A minibinder for the DUF1311 domain-containing protein of Massilia atriviolacea

We start with a 64-residue minibinder that lays its fourth helix across the helices of our target, a DUF1311 domain-containing protein from Massilia atriviolacea. Every structure and binding outcome here is a computer prediction, not a measurement.

The target: MNVPAMKYLLLSIALFAGAAARAEPPMSESMIRAVATKMGTTPAEVRRRIGADRCERVVDEMIGCSTVYLRANEIRMEEQLARAQQRLPDAKEREKLDRAQQAWIAFRDASCAYQERAHAGRTAYPLMETACQSLMTEERTRTLRGYADCRSQGC

The starting design: MEELRRFFKDKRDFEIFIDVVREASRRGIRSKRAAIRLLRKIAKRNGMSRASELKLAYFIREIF

Predicted structure:
Amino acid sequence: MNVPAMKYLLLSIALFAGAAARAEPPMSESMIRAVATKMGTTPAEVRRRIGADRCERVVDEMIGCSTVYLRANEIRMEEQLARAQQRLPDAKEREKLDRAQQAWIAFRDASCAYQERAHAGRTAYPLMETACQSLMTEERTRTLRGYADCRSQGC
Amino acid sequence: MEELRRFFKDKRDFEIFIDVVREASRRGIRSKRAAIRLLRKIAKRNGMSRASELKLAYFIREIF
Repeated sequence: MNVPAMKYLLLSIALFAGAAARAEPPMSESMIRAVATKMGTTPAEVRRRIGADRCERVVDEMIGCSTVYLRANEIRMEEQLARAQQRLPDAKEREKLDRAQQAWIAFRDASCAYQERAHAGRTAYPLMETACQSLMTEERTRTLRGYADCRSQGC
Repeated sequence: MEELRRFFKDKRDFEIFIDVVREASRRGIRSKRAAIRLLRKIAKRNGMSRASELKLAYFIREIF
């Protein structure tokens, strides 16, 4: 059976969860500039990649758009890492956090390459890998924010 | 159905994808553009991350 047969899929009712989840904010001009710097390109190019329906139009453009959003997530993660580092006056403790972060980056990349392997050899593979990396980066940002916000000893 | 589900690690994302398909069918939506507009509305209502929305947009495009 091919992909078009999925258009006739009948679905069960009422699987919609009403949980209060955070909406993704629009990308600010300061974030656009930061992403452009991180990517070695211009703010205009960053705006182009995420505008004019390019995020949903064709797979090559969707890959370019998803890369911008991944870099934005990495910048948000790096901000929380810096905040967590600033809490640690001892250089040895800062080194432990840095080593943990470097190990986590390697884990993220390897994990997403493995997880999305069913798409290997297809044009969507970079999009699926990038989405996986983005979601893992969002999770890591929450962990690092917890470190940064912790006010008790033993954090 | 089974094949598609394995591409969604987050069970909630798959449920949202199913909701978009069901609502599009109910409204008689036949175009990629209209289906994507519907996805955006439902994603915003659910506070879906942009990464998840982009992934769902790919699958929505493949169906319509």

From that fourth helix, the binder's L54 rests against target C55, C65 and S66, and its Y58 against target V59, A124, L127 and M128. Binder R40 and R50 form salt bridges to an acidic target loop carrying D53 and E56, while binder F7 and K9 reach target H119 and Q115. Each step makes one or more swaps in the template, our best design so far, and is judged against it.

The first swap, R61Y, is predicted to weaken binding. The arginine hydrogen bonds to the backbone of target E56 and R57 and leans on M62. With tyrosine, the binder has no reliable placement; perhaps a rigid ring fits poorly beside that loop.

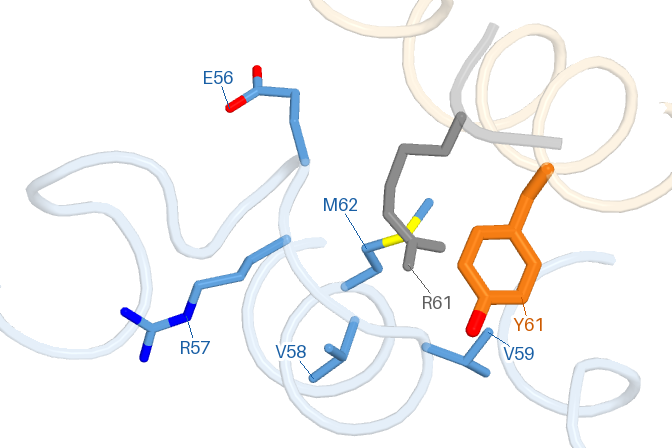
R61Y near target E56, R57 and M62, with the old side chain gray, the new one orange and target residues blue. Here and below, any dashes link polar atoms that lie close in one sampled model; a bond that most other predictions lack is treated as absent in the text.

Provided R22L and S52T are present, the binder's grip is expected to hold about steady. Position 22, on the second helix, makes no lasting contact either way, and threonine 52 only grazes target L135, as serine does. Binder R40 loses its salt bridge to target D53 at little apparent cost.

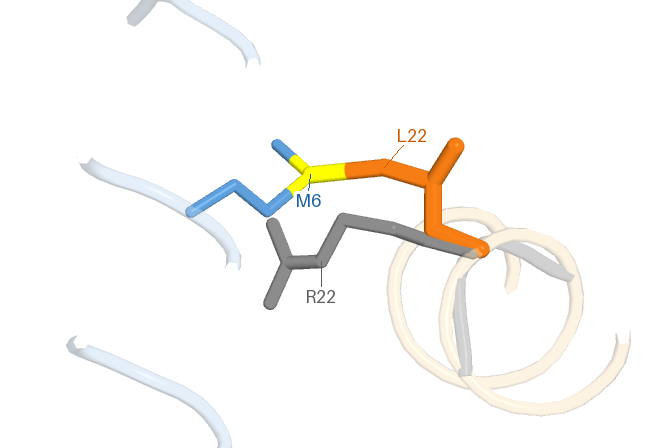
R22L near target M6, with the old binder laid onto the new pose.

The sequence containing R61E is modelled to bind more loosely, and its position becomes uncertain. Glutamate cannot donate arginine's hydrogen bonds to the loop backbone, and it probably also suffers from bringing negative charge near target E56.

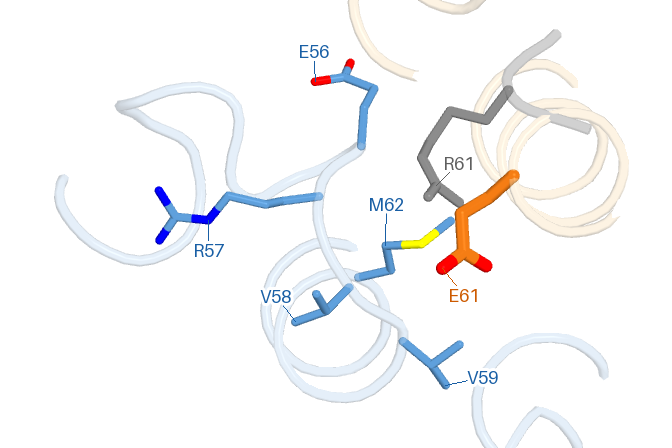
R61E beside target E56, R57 and M62.

Together, R6L and I36K weaken predicted binding. Binder R6 has no regular partner, whereas I36, on the third helix, lies against target E56. A lysine there might seem a good match for the acid, but no dependable pose emerges, and we cannot separate the two swaps.

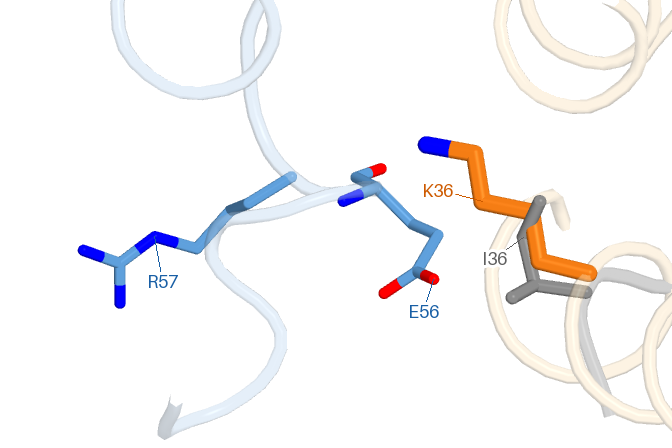
I36K beside target E56 and R57, with the variant laid onto the earlier design's pose.

With R50E, the computed hold loosens. The arginine lies along target C55 and Y69 and pairs with E56. Glutamate leaves the binder without a clear placement, plausibly because it is shorter and turns attraction into repulsion.

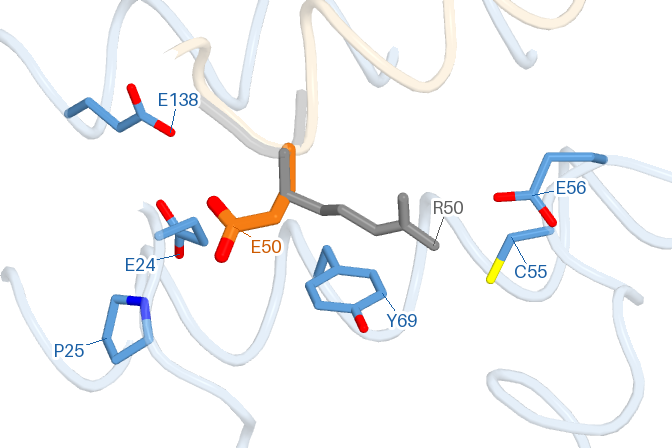
R50E among target E24, C55, E56 and Y69, with the variant laid onto the earlier design's pose.

The sequence containing R22Y is predicted to bind about as tightly as the template. The pose shifts, but tyrosine, like arginine, finds no consistent partner on the target.

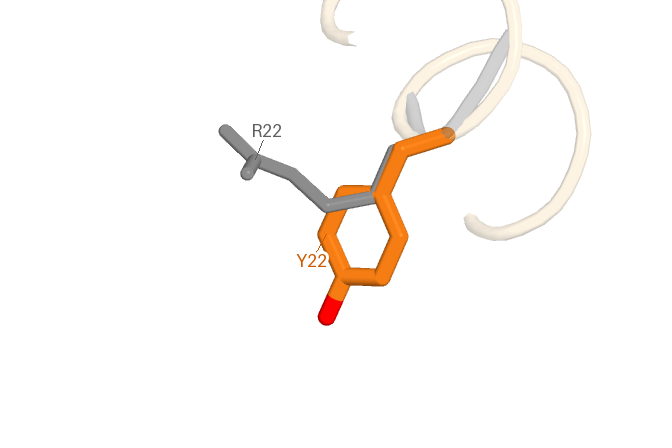
R22Y, with the old binder laid onto the new pose and no target residue close enough to draw.

K9M combined with R61E weakens modelled binding. The template's lysine touches target Q115 and its arginine grips the loop backbone, but this variant cannot be placed with confidence. R61E does similar harm alone, so we learn only that methionine does not rescue it.

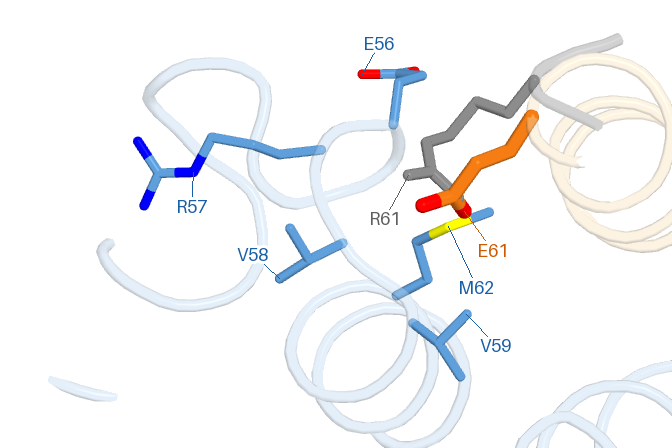
R61E next to target E56, R57 and M62.

Provided K9S is present, the hold is expected to tighten. Serine, in the loop after the first helix, keeps the contact with target Q115 and adds a hydrogen bond to E116. Binder F7 gains a backbone hydrogen bond to target H119 and a contact with R122, and binder A51 reaches target A131. The shorter side chain may let the binder settle closer. This becomes the template.

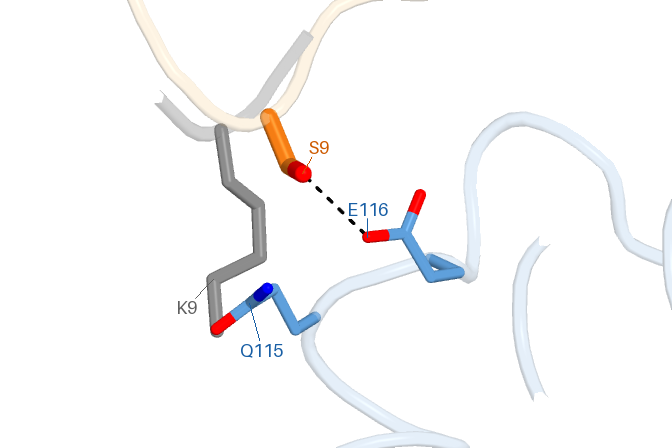
K9S beside target Q115 and E116, with the old binder laid onto the new pose.

The sequence containing R50N and F59E is predicted to bind far more loosely, with no trustworthy pose. Asparagine cannot replace the salt bridge to target E56, and glutamate puts a charge where phenylalanine covers target H119 and M128. Either could contribute.

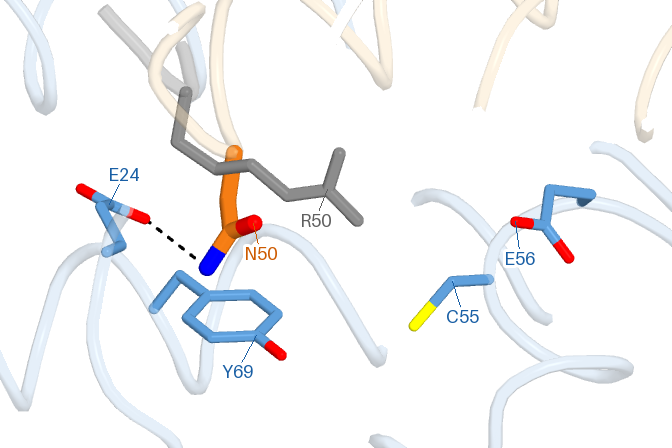
R50N among target E24, C55, E56 and Y69.

D10R with M48L improves computed binding. Aspartate 10 has no stable contact, but arginine stretches to target L135, and binder K55 regains its salt bridge to target E116. Loop position 48 stays out of contact. That points toward R10, though the swaps are not tested apart, and both join the template.

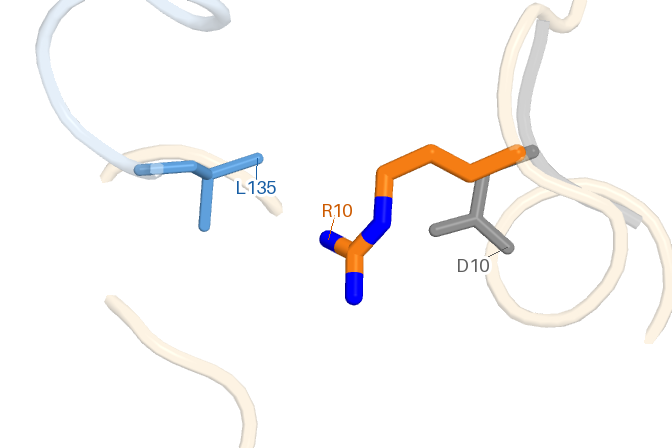
D10R near target L135.

With A51E and L54R, the predicted hold loosens sharply and the placement becomes unreliable. Binder A51 sits against target A131 and L135, and L54 against C55, C65 and S66. Both swaps push larger, charged side chains into mostly nonpolar surroundings, where burying them is probably costly.

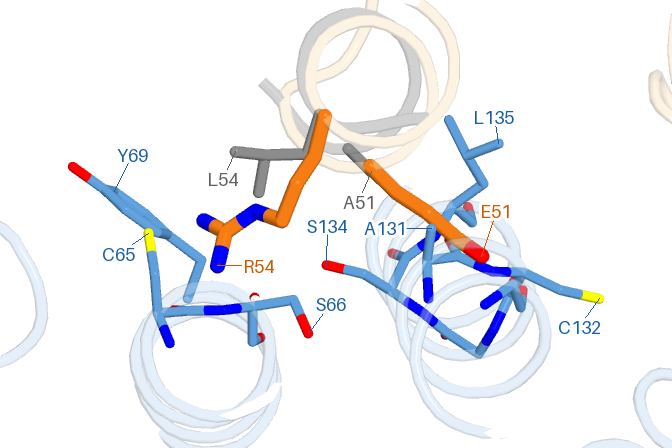
L54R and A51E near target C65, S66, A131 and L135, with the variant laid onto the earlier design's pose.

The sequence containing S49R, L54F and K55I is modelled to bind more tightly. Serine 49 only skims the target, while arginine lies along L135 and forms salt bridges with E24 and E138. Phenylalanine keeps leucine's contacts and adds target Y69. Isoleucine retains target M128 and A131 but gives up lysine's bridge to E116, which binder R10 takes over. Binder R50 turns from target E56 to E24. Fuller nonpolar packing ringed by salt bridges could explain the gain, and all three swaps go forward without individual credit.

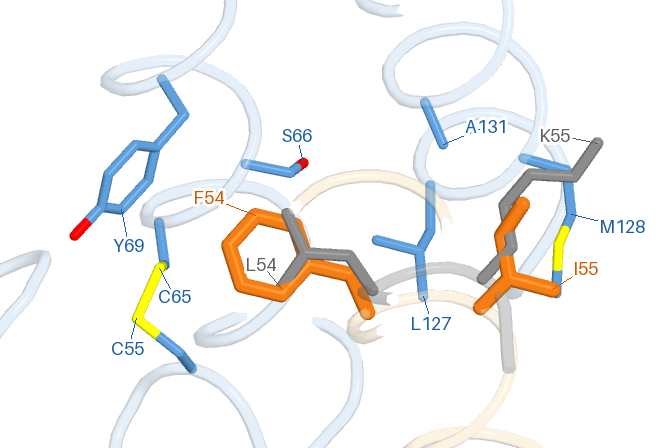
L54F and K55I among target C55, C65, Y69, M128 and A131.

R45E together with R50I greatly weakens predicted binding, leaving no convincing pose. Binder R50 now hydrogen bonds to the backbone of target E24 and P25, which an isoleucine side chain cannot do. R45, on the third helix, has no persistent contact to lose.

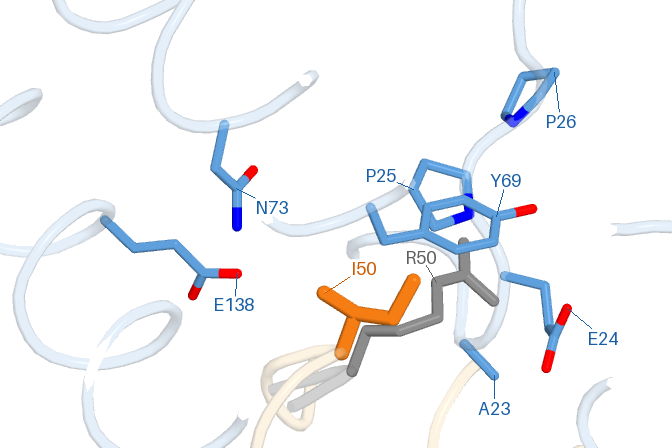
R50I near target E24, P25, Y69 and E138.

Provided F7Y is present, the grip is expected to stay much the same. Tyrosine keeps the contact and backbone hydrogen bond with target H119, though it loses phenylalanine's contacts with A118 and R122. We keep phenylalanine.

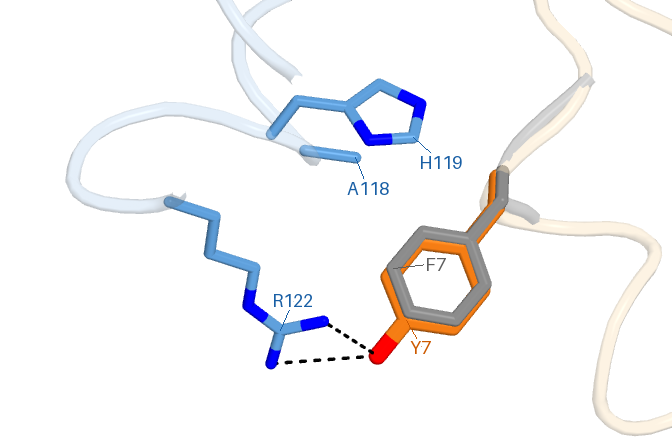
F7Y beside target A118, H119 and R122.

The sequence containing R50I alone is computed to bind more loosely. The pose moves, the hydrogen bonds vanish, and isoleucine only brushes target E24 and Y69. The loss is smaller than with R45E alongside, which suggests that R45E does harm of its own.

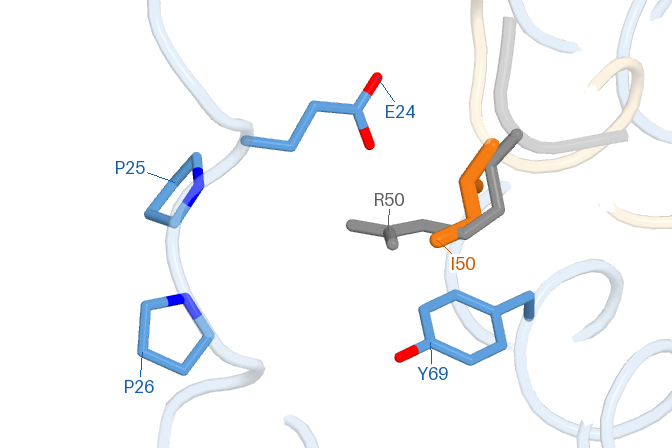
R50I beside target E24, P25 and Y69.

F59H with R61L improves predicted binding. Histidine keeps target M128 but lets go of H119. Leucine gives up arginine's hydrogen bonds, stays against target E56 and R57, and adds M62. Binder R50 recovers its salt bridge to E56 while losing a hydrogen bond to the E24 backbone. So arginine is dispensable at 61, at least here. Leucine may fit against the methionine in a way tyrosine and glutamate cannot, although histidine could share the credit. Both enter the template.

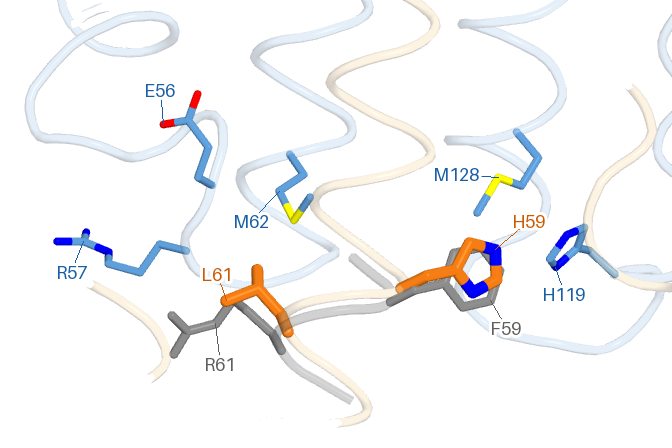
R61L and F59H among target E56, R57, M62, H119 and M128.

With F7Y and R33K, the modelled hold loosens a great deal. Position 7 loses its contacts with target A118, H119 and R122, and lysine 33, on the third helix, fails to keep arginine's salt bridge to target D53. Since F7Y alone is tolerated in the previous template, suspicion falls on R33K or the combination.

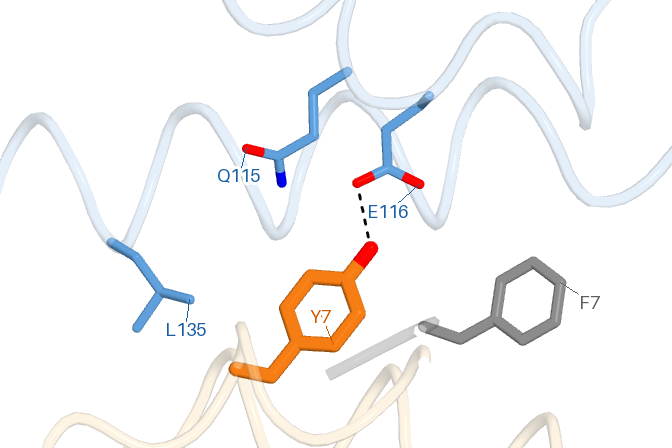
F7Y near target Q115, E116 and L135, with the old binder laid onto the new pose.

The sequence containing F7Y and R45E is predicted to bind much more loosely. The pose shifts, and tyrosine still touches target A118 and H119 but lacks the backbone hydrogen bond and the R122 contact. Glutamate 45 just grazes target F16 and A21, where arginine has no partner. R45E again accompanies a large loss, which its contacts do not explain.

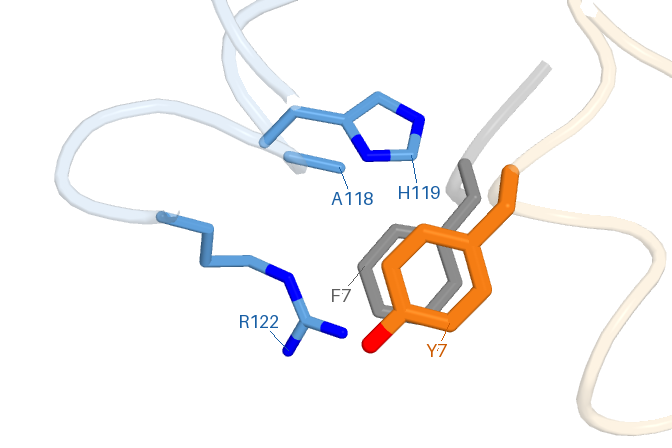
F7Y near target A118, H119 and R122.

F7Y with A57T has little effect on computed binding. Tyrosine keeps all of phenylalanine's contacts and adds a hydrogen bond to target R122, while threonine presses on target E56 and M62, which alanine hardly reaches. But binder R40 loses its bridge to target D53, and R50 its bridge to E56. The gains and losses may cancel, and the template stays.

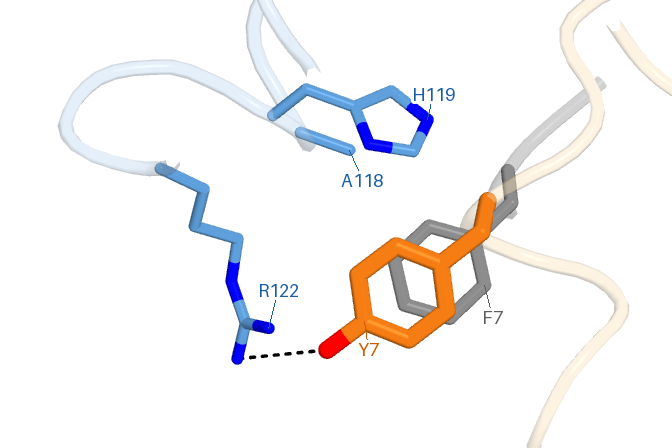
F7Y alongside target A118, H119 and R122.

Our best design therefore carries K9S, D10R, M48L, S49R, L54F, K55I, F59H and R61L. It has a confidently modelled interface and is predicted to bind far better than the start.

Its sequence: MEELRRFFSRKRDFEIFIDVVREASRRGIRSKRAAIRLLRKIAKRNGLRRASEFILAYHILEIF

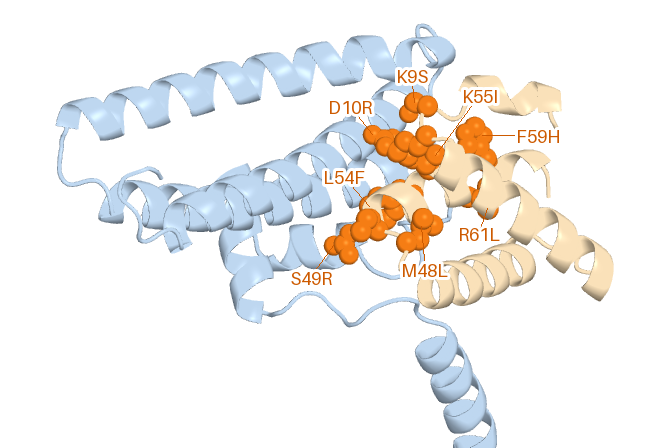
The final complex, with the target pale blue, the binder pale orange and side chains that differ from the start as orange spheres.

So what does this target want? The predictions favor a mostly nonpolar face on the binder's fourth helix: small A51 against target A131 and L135, aromatic F54 against C55, C65 and Y69, and I55, H59 and the never-varied Y58 around M128, with L61 against M62. At the edges they favor arginines facing target acids: binder R10 with E116, R33 and R40 with D53, R49 with E138, and R50 with E24 and E56. They also favor an aromatic ring at binder position 7 against target H119, and a small hydrogen-bonding serine at 9.

They argue against replacing binder R50, putting tyrosine or glutamate at 61, or charging 51 and 54 together. Less certainly, since these swaps only appear with others, they caution against glutamate at 45 or 59 and lysine at 33 or 36.